# Mutating a minibinder against a ricin B lectin domain protein

The target, a ricin B lectin domain-containing protein from Dendrothele bispora: MSTDAHVALPPGIYSVRSSESTPRGLVNPSSDGAQFYVATVNTASLNQQFLINGIGTFTAMDTASFAFATLPSVVNALVTRANTEEGWIINVQKNPNGTFTGPIMTKDTKKNYWGLNGNNVQLQDSPYNWTFVLL

The starting binder, 94 residues long: MESYLSESLEVLIELLEEASKKGDFERVENILKAAFRLLARLVDSQKEQVKRIVKIMSKSPEMLELIKKVAEEELKDEESKELYELFKKFLKEV

Modelled complex:
Amino acid sequence: MSTDAHVALPPGIYSVRSSESTPRGLVNPSSDGAQFYVATVNTASLNQQFLINGIGTFTAMDTASFAFATLPSVVNALVTRANTEEGWIINVQKNPNGTFTGPIMTKDTKKNYWGLNGNNVQLQDSPYNWTFVLL
Amino acid sequence: MESYLSESLEVLIELLEEASKKGDFERVENILKAAFRLLARLVDSQKEQVKRIVKIMSKSPEMLELIKKVAEEELKDEESKELYELFKKFLKEV
Repeated sequence: MSTDAHVALPPGIYSVRSSESTPRGLVNPSSDGAQFYVATVNTASLNQQFLINGIGTFTAMDTASFAFATLPSVVNALVTRANTEEGWIINVQKNPNGTFTGPIMTKDTKKNYWGLNGNNVQLQDSPYNWTFVLL
Repeated sequence: MESYLSESLEVLIELLEEASKKGDFERVENILKAAFRLLARLVDSQKEQVKRIVKIMSKSPEMLELIKKVAEEELKDEESKELYELFKKFLKEV
């Protein structure tokens, strides 16, 4: 079994960035139930700051809401803003610059991962790396 | 499940203490707002967590004034009245 990550993501407040050639920052949407998306990185904006605890819960600092996908966590399910907590599996490698990189995996099925469809975050059946920058 | 929220509040409280010691007022204010919002959304009040937050902030007059301001702003609603009264109770005890 491959072990791509040796370190659990340390708890903290993070900017969460896509693995695009110009990385984009994860954004908590303005409405409950709306889909998470990526946009130009802006670490001063609370809607791009995420408290990640030791069991993988994402809490957006602007609203104290969570990242959620309706169970069962299937391919193409949307990752949304919700007041329902969900834990995610985040196994990362520490980069030389002090950031962390790794996929975000569904805890209920351990089969699916956060990915991008255009600007929008949804589940897919292959790993996609996100970079976590401690703020 | 209470363990998810307790874990998030634990991280926030640790970060609150660090930011408070550094005098980083903007970071303290943002952490306090998030903490009160999490506490207000809980089915049950977290007495221990409110007590710990008040204790951390009571260590300097500037931090004490900041938490009073944030609590007044964040806990205005009738739905937050019970939490605000709990906050005021622990303020009297420090």

The site spans strands and loops of the target, mixing nonpolar residues (I13, L51, I55, M61, A64, F66) with polar ones (N53, T57, T59, N83, E85). The binder meets it with helix 1, from Y4 to L15, and helix 2, from R27 to R41.

Every structure and every effect on binding described here comes from computation, not experiment. Each mutant is made from, and compared with, the best design so far, called the incumbent. Residues belong to the binder unless marked as the target's.

## S8Y+A34L

Predicted affinity falls sharply. In the starting design, S8 on helix 1 hydrogen-bonds to target N53, and A34 on helix 2 rests against target M61. The mutant has no reliable pose. Both replacements are larger, so crowding is plausible, but the pair does not reveal which is responsible.

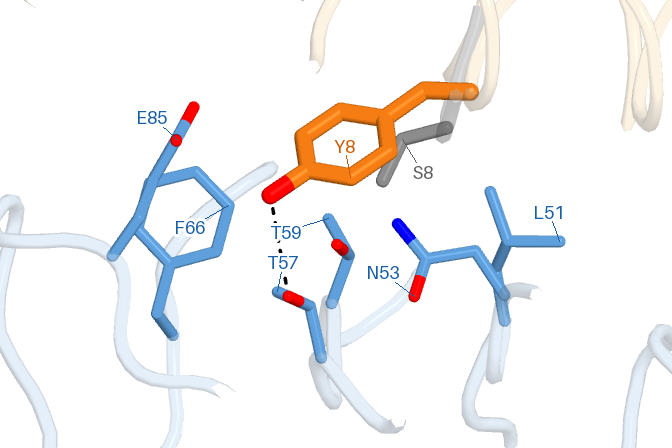
S8Y near target N53, T57 and T59, with the old side chain gray, the new one orange and target residues blue. Each close-up shows one of several predicted models, with close polar atoms joined by dashes; the text follows the consensus of the predictions, so the two can differ.

## E7L+R41M

Predicted affinity is about unchanged. L7 lies against target N53 and I55, as E7 does. M41 gives up arginine's hydrogen bond to the backbone of target A64 and touches target F66 instead, perhaps an even trade. The starting design remains the incumbent.

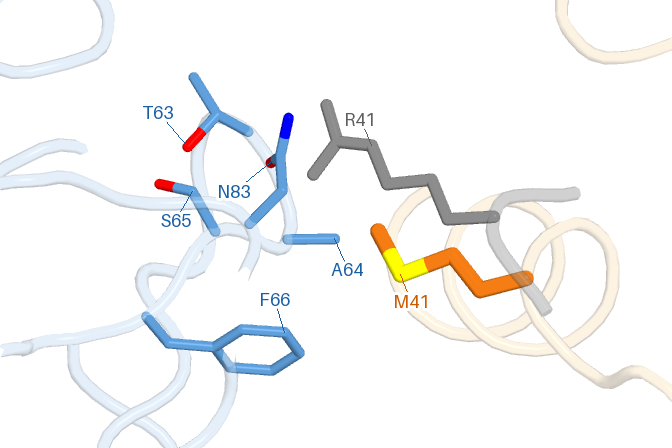
R41M beside target A64, F66 and N83.

## L12F+Q46P

This mutant is a better predicted binder and becomes the incumbent. F12 keeps leucine's contacts with target L51 and M61 and also reaches target T59, suggesting that the ring covers this largely nonpolar patch more fully. Binder position 46, in a loop, makes no lasting contact before or after, though an indirect contribution from proline cannot be excluded.

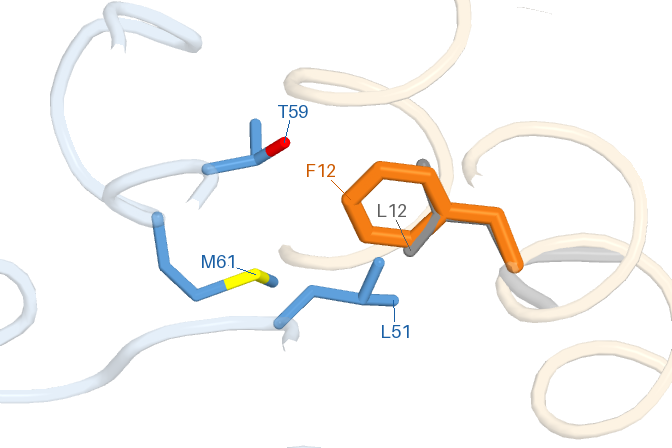
L12F with target L51, T59 and M61.

## F12H+R41Y

Predicted affinity decreases steeply, and no dependable pose emerges. Histidine puts a polar ring where F12 meets target L51 and M61. Tyrosine replaces an arginine that, in the incumbent, hydrogen-bonds to target N83 and the target A64 backbone. Either change could be costly.

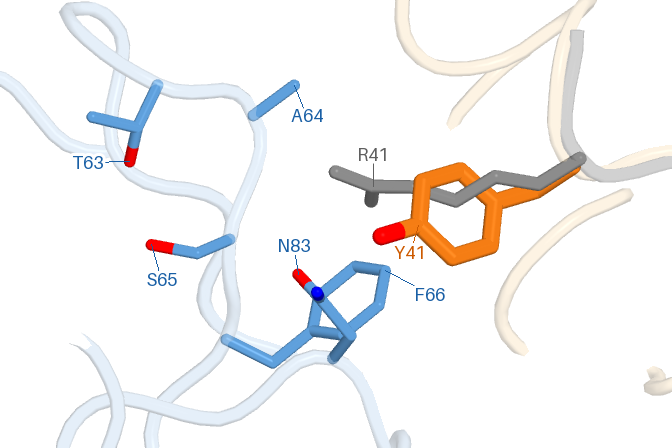
R41Y overlaid on the incumbent's pose, near target A64, F66 and N83.

## S8H+I31Q

The result is a much poorer predicted binder, with an uncertain placement. Histidine may be too large for serine's spot beside target N53. I31 only grazes target I13 and M61, but a polar glutamine there might disturb the binder's own helix packing.

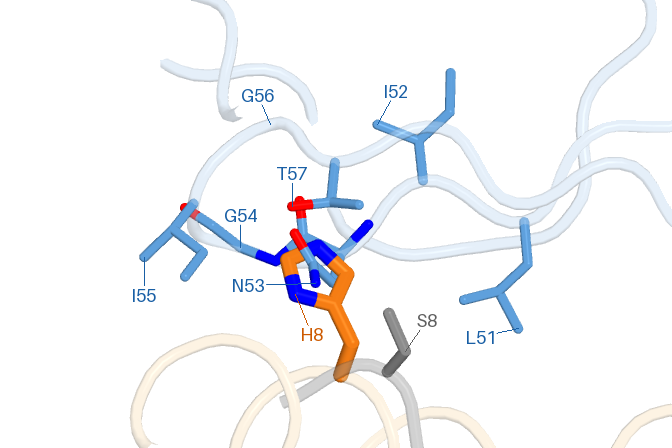
S8H overlaid on the incumbent's pose, near target L51, N53 and T57.

## R27A+N30G

Predicted affinity falls a long way. A27 cannot make arginine's hydrogen bond to the backbone of target L135, and G30 loses asparagine's contact with target L46, only brushing target M61. Farther along helix 2, L38 loses target T59 and A64. The original pair may hold this helix in place, and glycine also tends to destabilize helices.

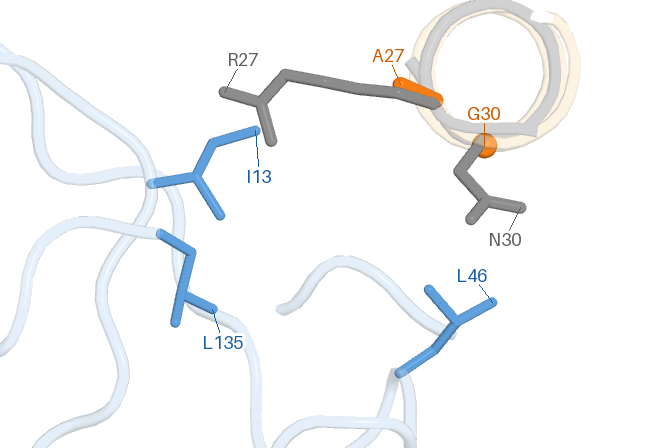
N30G and R27A with target I13, L46 and L135.

## N30I+R37E

Predicted affinity decreases, and the binder adopts a different pose. I30 meets target M61 and A64 instead of target L46. R37 hydrogen-bonds to the target D62 backbone and touches target A64, whereas E37 lies against target F66, close to target E85. Repulsion between the two glutamates may contribute.

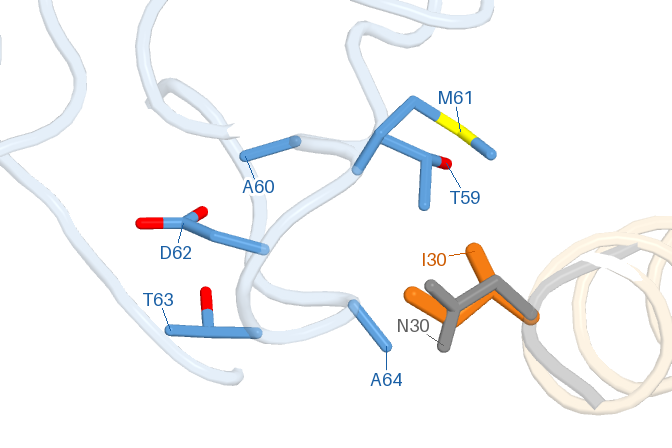
N30I near target T59, M61 and A64, with the earlier binder overlaid on the mutant's pose.

## L5V+R41K

Predicted affinity holds roughly level, and the incumbent stays. The shorter V5 on helix 1 keeps contact with target E85 but loses target F66. K41 preserves both of arginine's hydrogen bonds, to target A64 and N83, as suits another long, positively charged donor.

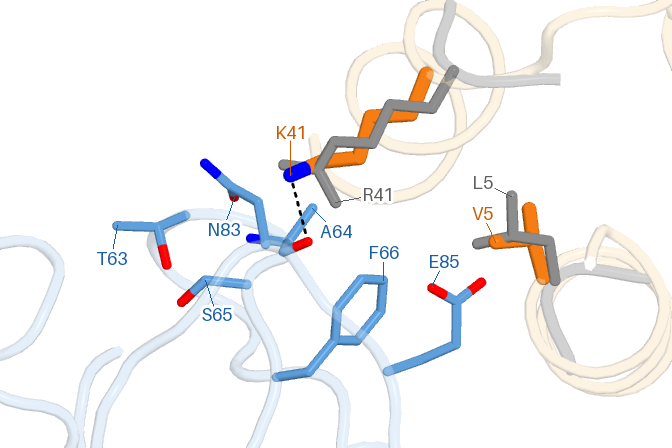
R41K and L5V with target A64, F66, N83 and E85.

## L5F+E7K

This mutant is neither a better nor a poorer predicted binder, and is not kept. F5 loses leucine's contacts with target F66 and E85, while K7 keeps target I55 but not N53. Y4 loses its backbone hydrogen bond to target N53, perhaps offset as S8 gains a bond to target T59 and R41 settles against target N83.

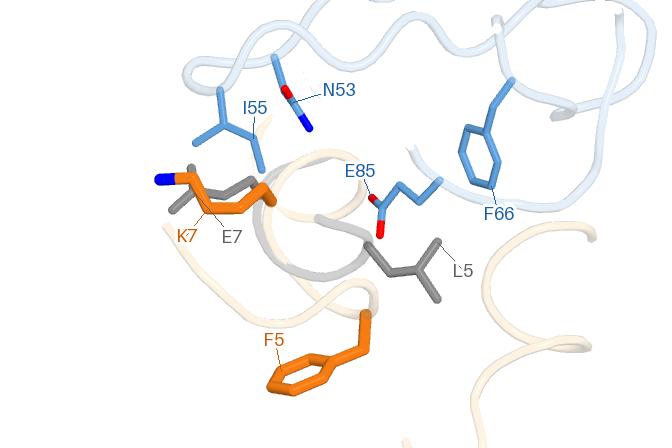
L5F and E7K with target N53, I55, F66 and E85.

## S8A+L15F

A large fall in predicted affinity follows, with no trustworthy pose. Alanine lacks the hydroxyl that bonds to target N53, so position 8 may need more than small size. Alternatively, phenylalanine may not fit where L15 lies against target G12 and I13.

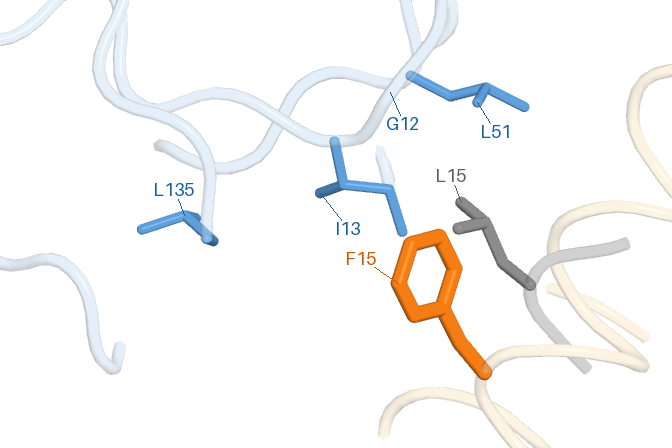
L15F beside target G12, I13 and L51.

## L5W+L38R

Predicted affinity decreases greatly. W5 makes no lasting contact, though a similar loss is tolerated with F5, which points toward position 38. L38 nestles against target T59, A64 and F66; R38 keeps only F66 of these, and R37 also loses target A64. A new salt bridge from R38 to target E85 and a bond from R41 to the target T63 backbone apparently cannot compensate.

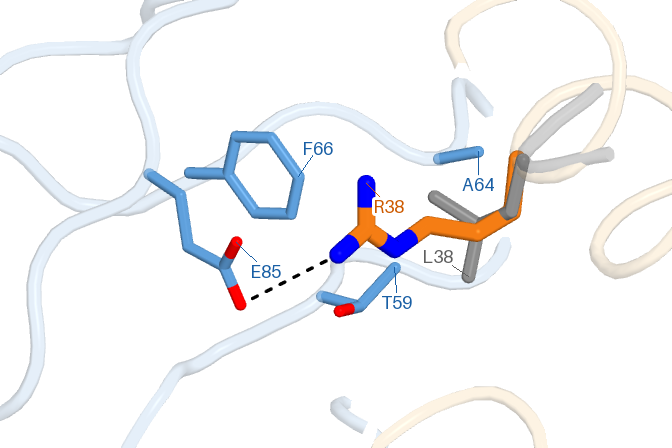
L38R with target T59, A64, F66 and E85.

## F12M+A34L

Predicted affinity barely moves, so the incumbent stands. M12 touches only target L51, while L34 extends beyond target M61 to L51, T59 and A64, and Y4 gains target E86. Helix 2 seems to fill space that helix 1 vacates. That leucine fits here shifts suspicion in S8Y+A34L toward the tyrosine, although position 12 differs between the two mutants.

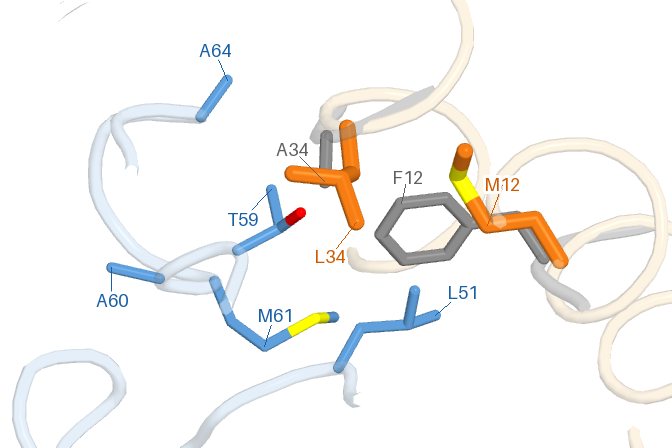
A34L and F12M with target L51, T59, M61 and A64.

## F12R+N30H

This is a far poorer predicted binder, and it cannot be placed reliably. Arginine brings a charge to the patch around target L51 and M61, where burying it would probably be costly. Histidine may also disturb the contact between N30 and target L46.

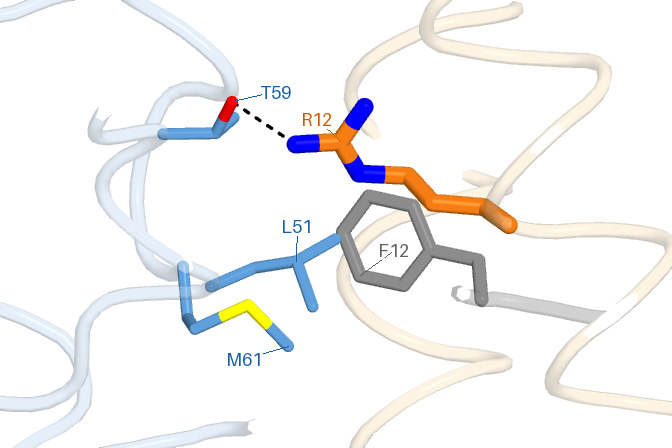
F12R with target L51, T59 and M61.

## S8D+R41K

Predicted affinity falls heavily. K41 again keeps both hydrogen bonds, so S8D is the likelier cause. D8 bonds to target N53 and T59 but brings a negative charge near target E85. Y4 and E7 lose their contacts with target N53, and R37 trades target A64 for T63. An extra hydrogen bond need not pay for an ill-placed charge.

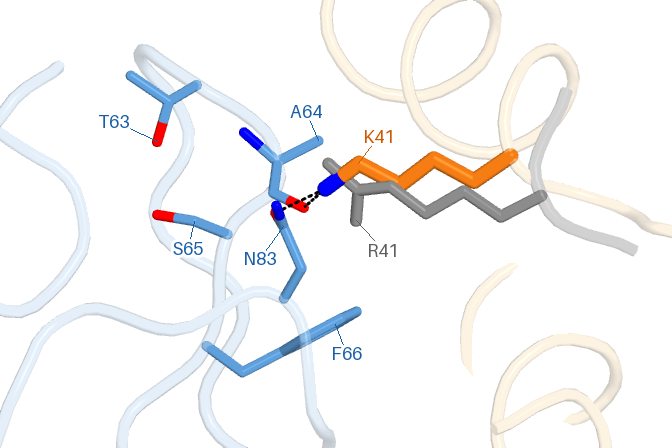
R41K with target A64, F66 and N83.

## L38S+R41H

Predicted affinity decreases markedly as the pose shifts. S38 leaves leucine's patch and merely skims target L51 and M61. H41 loses both hydrogen bonds and sits loosely by target P11, G12 and L51. Y4 also loses target N53 and I55, and L5 loses target F66, suggesting that this stretch of helix 2 helps position helix 1.

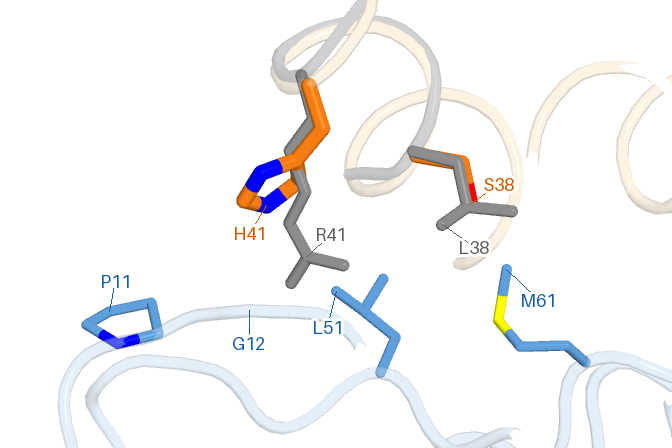
R41H and L38S near target P11, G12, L51 and M61, with the earlier binder overlaid on the mutant's pose.

## S8N+R41Q

Here predicted affinity falls steeply, leaving no credible pose. Both replacements can form hydrogen bonds, but asparagine may be too bulky beside target N53, and glutamine is shorter than arginine and uncharged. Since methionine is tolerated at 41, position 8 seems the stronger suspect.

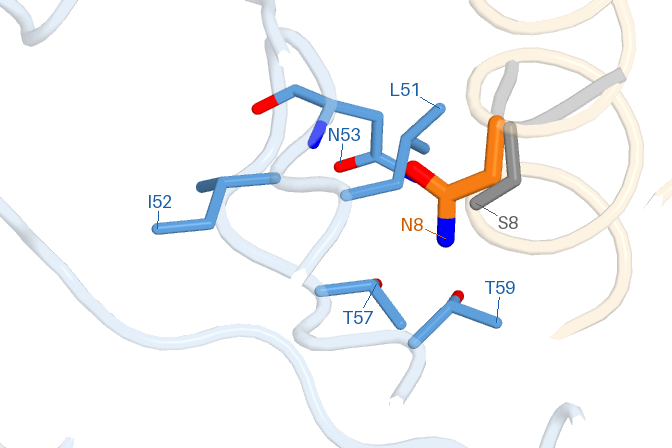
S8N overlaid on the incumbent's pose, near target N53, T57 and T59.

## I31Y+R41Y

The mutant is a much poorer predicted binder, without a well-defined pose. Y31 adds bulk where isoleucine scarcely reaches target I13 and M61. Y41 swaps a flexible donor to target A64 and N83 for a rigid ring. Both mutants carrying R41Y fare badly, but neither isolates it.

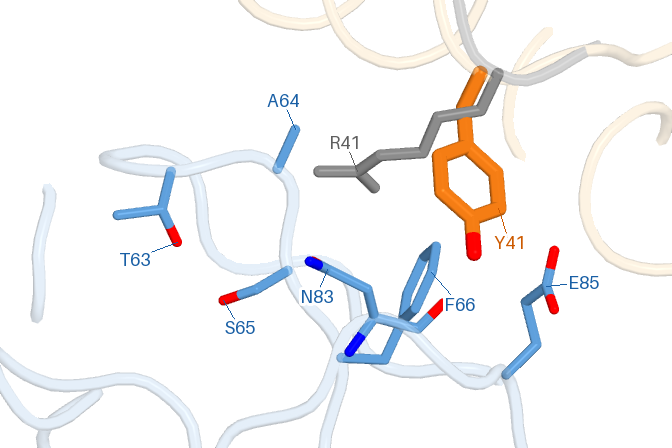
R41Y overlaid on the incumbent's pose, near target A64, N83 and E85.

## S3E+Y4H

Predicted affinity rises, and this mutant becomes the incumbent. At the start of helix 1, E3 lies against target I55, which serine hardly reaches. H4 keeps tyrosine's backbone hydrogen bond to target N53 and its contacts with target I55 and E85, exchanges target G87 for E86, and adds a hydrogen bond to target T57. S8 gains one to target T59. The compact, polar ring may suit this edge, but either mutation could supply the gain.

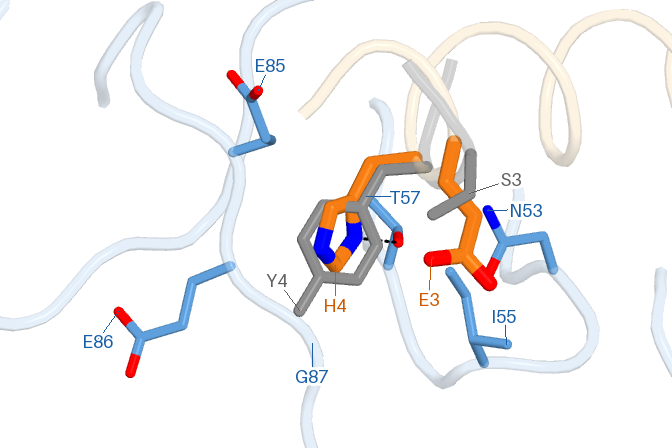
Y4H and S3E with target N53, I55, T57, E85 and E86.

## What this target wants from a binder

The best design carries S3E+Y4H+L12F+Q46P and is a better predicted binder than the start, with a confidently modelled interface.

Its sequence: MEEHLSESLEVFIELLEEASKKGDFERVENILKAAFRLLARLVDSPKEQVKRIVKIMSKSPEMLELIKKVAEEELKDEESKELYELFKKFLKEV

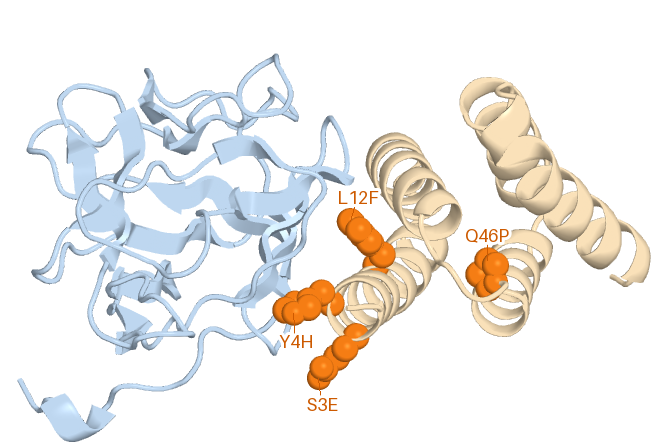
The final complex, with the target pale blue, the binder pale orange and side chains that differ from the start as orange spheres.

Mutations come in pairs throughout, so preferences at single positions are inferences. On helix 1, the predictions favor a small, neutral hydrogen-bonding side chain at 8: every mutant that replaces this serine beside target N53 fares far worse. They also favor E3 with H4, around target I55 and T57. Positions 5 and 7 are more forgiving.

In the center, the predictions favor nonpolar packing: F12 over target L51, T59 and M61, with M12 plus L34 a comparable alternative, and L38 against target T59, A64 and F66. Position 41 suits a long, flexible side chain, whether arginine, lysine or methionine. L15, R27, N30, I31 and R37 are best retained, as no mutant altering them matches its incumbent.

The predictions argue against polar or charged residues at 12 and 38, rings at 8 and 41, and acidic side chains at 8 or 37 that end up near target E85.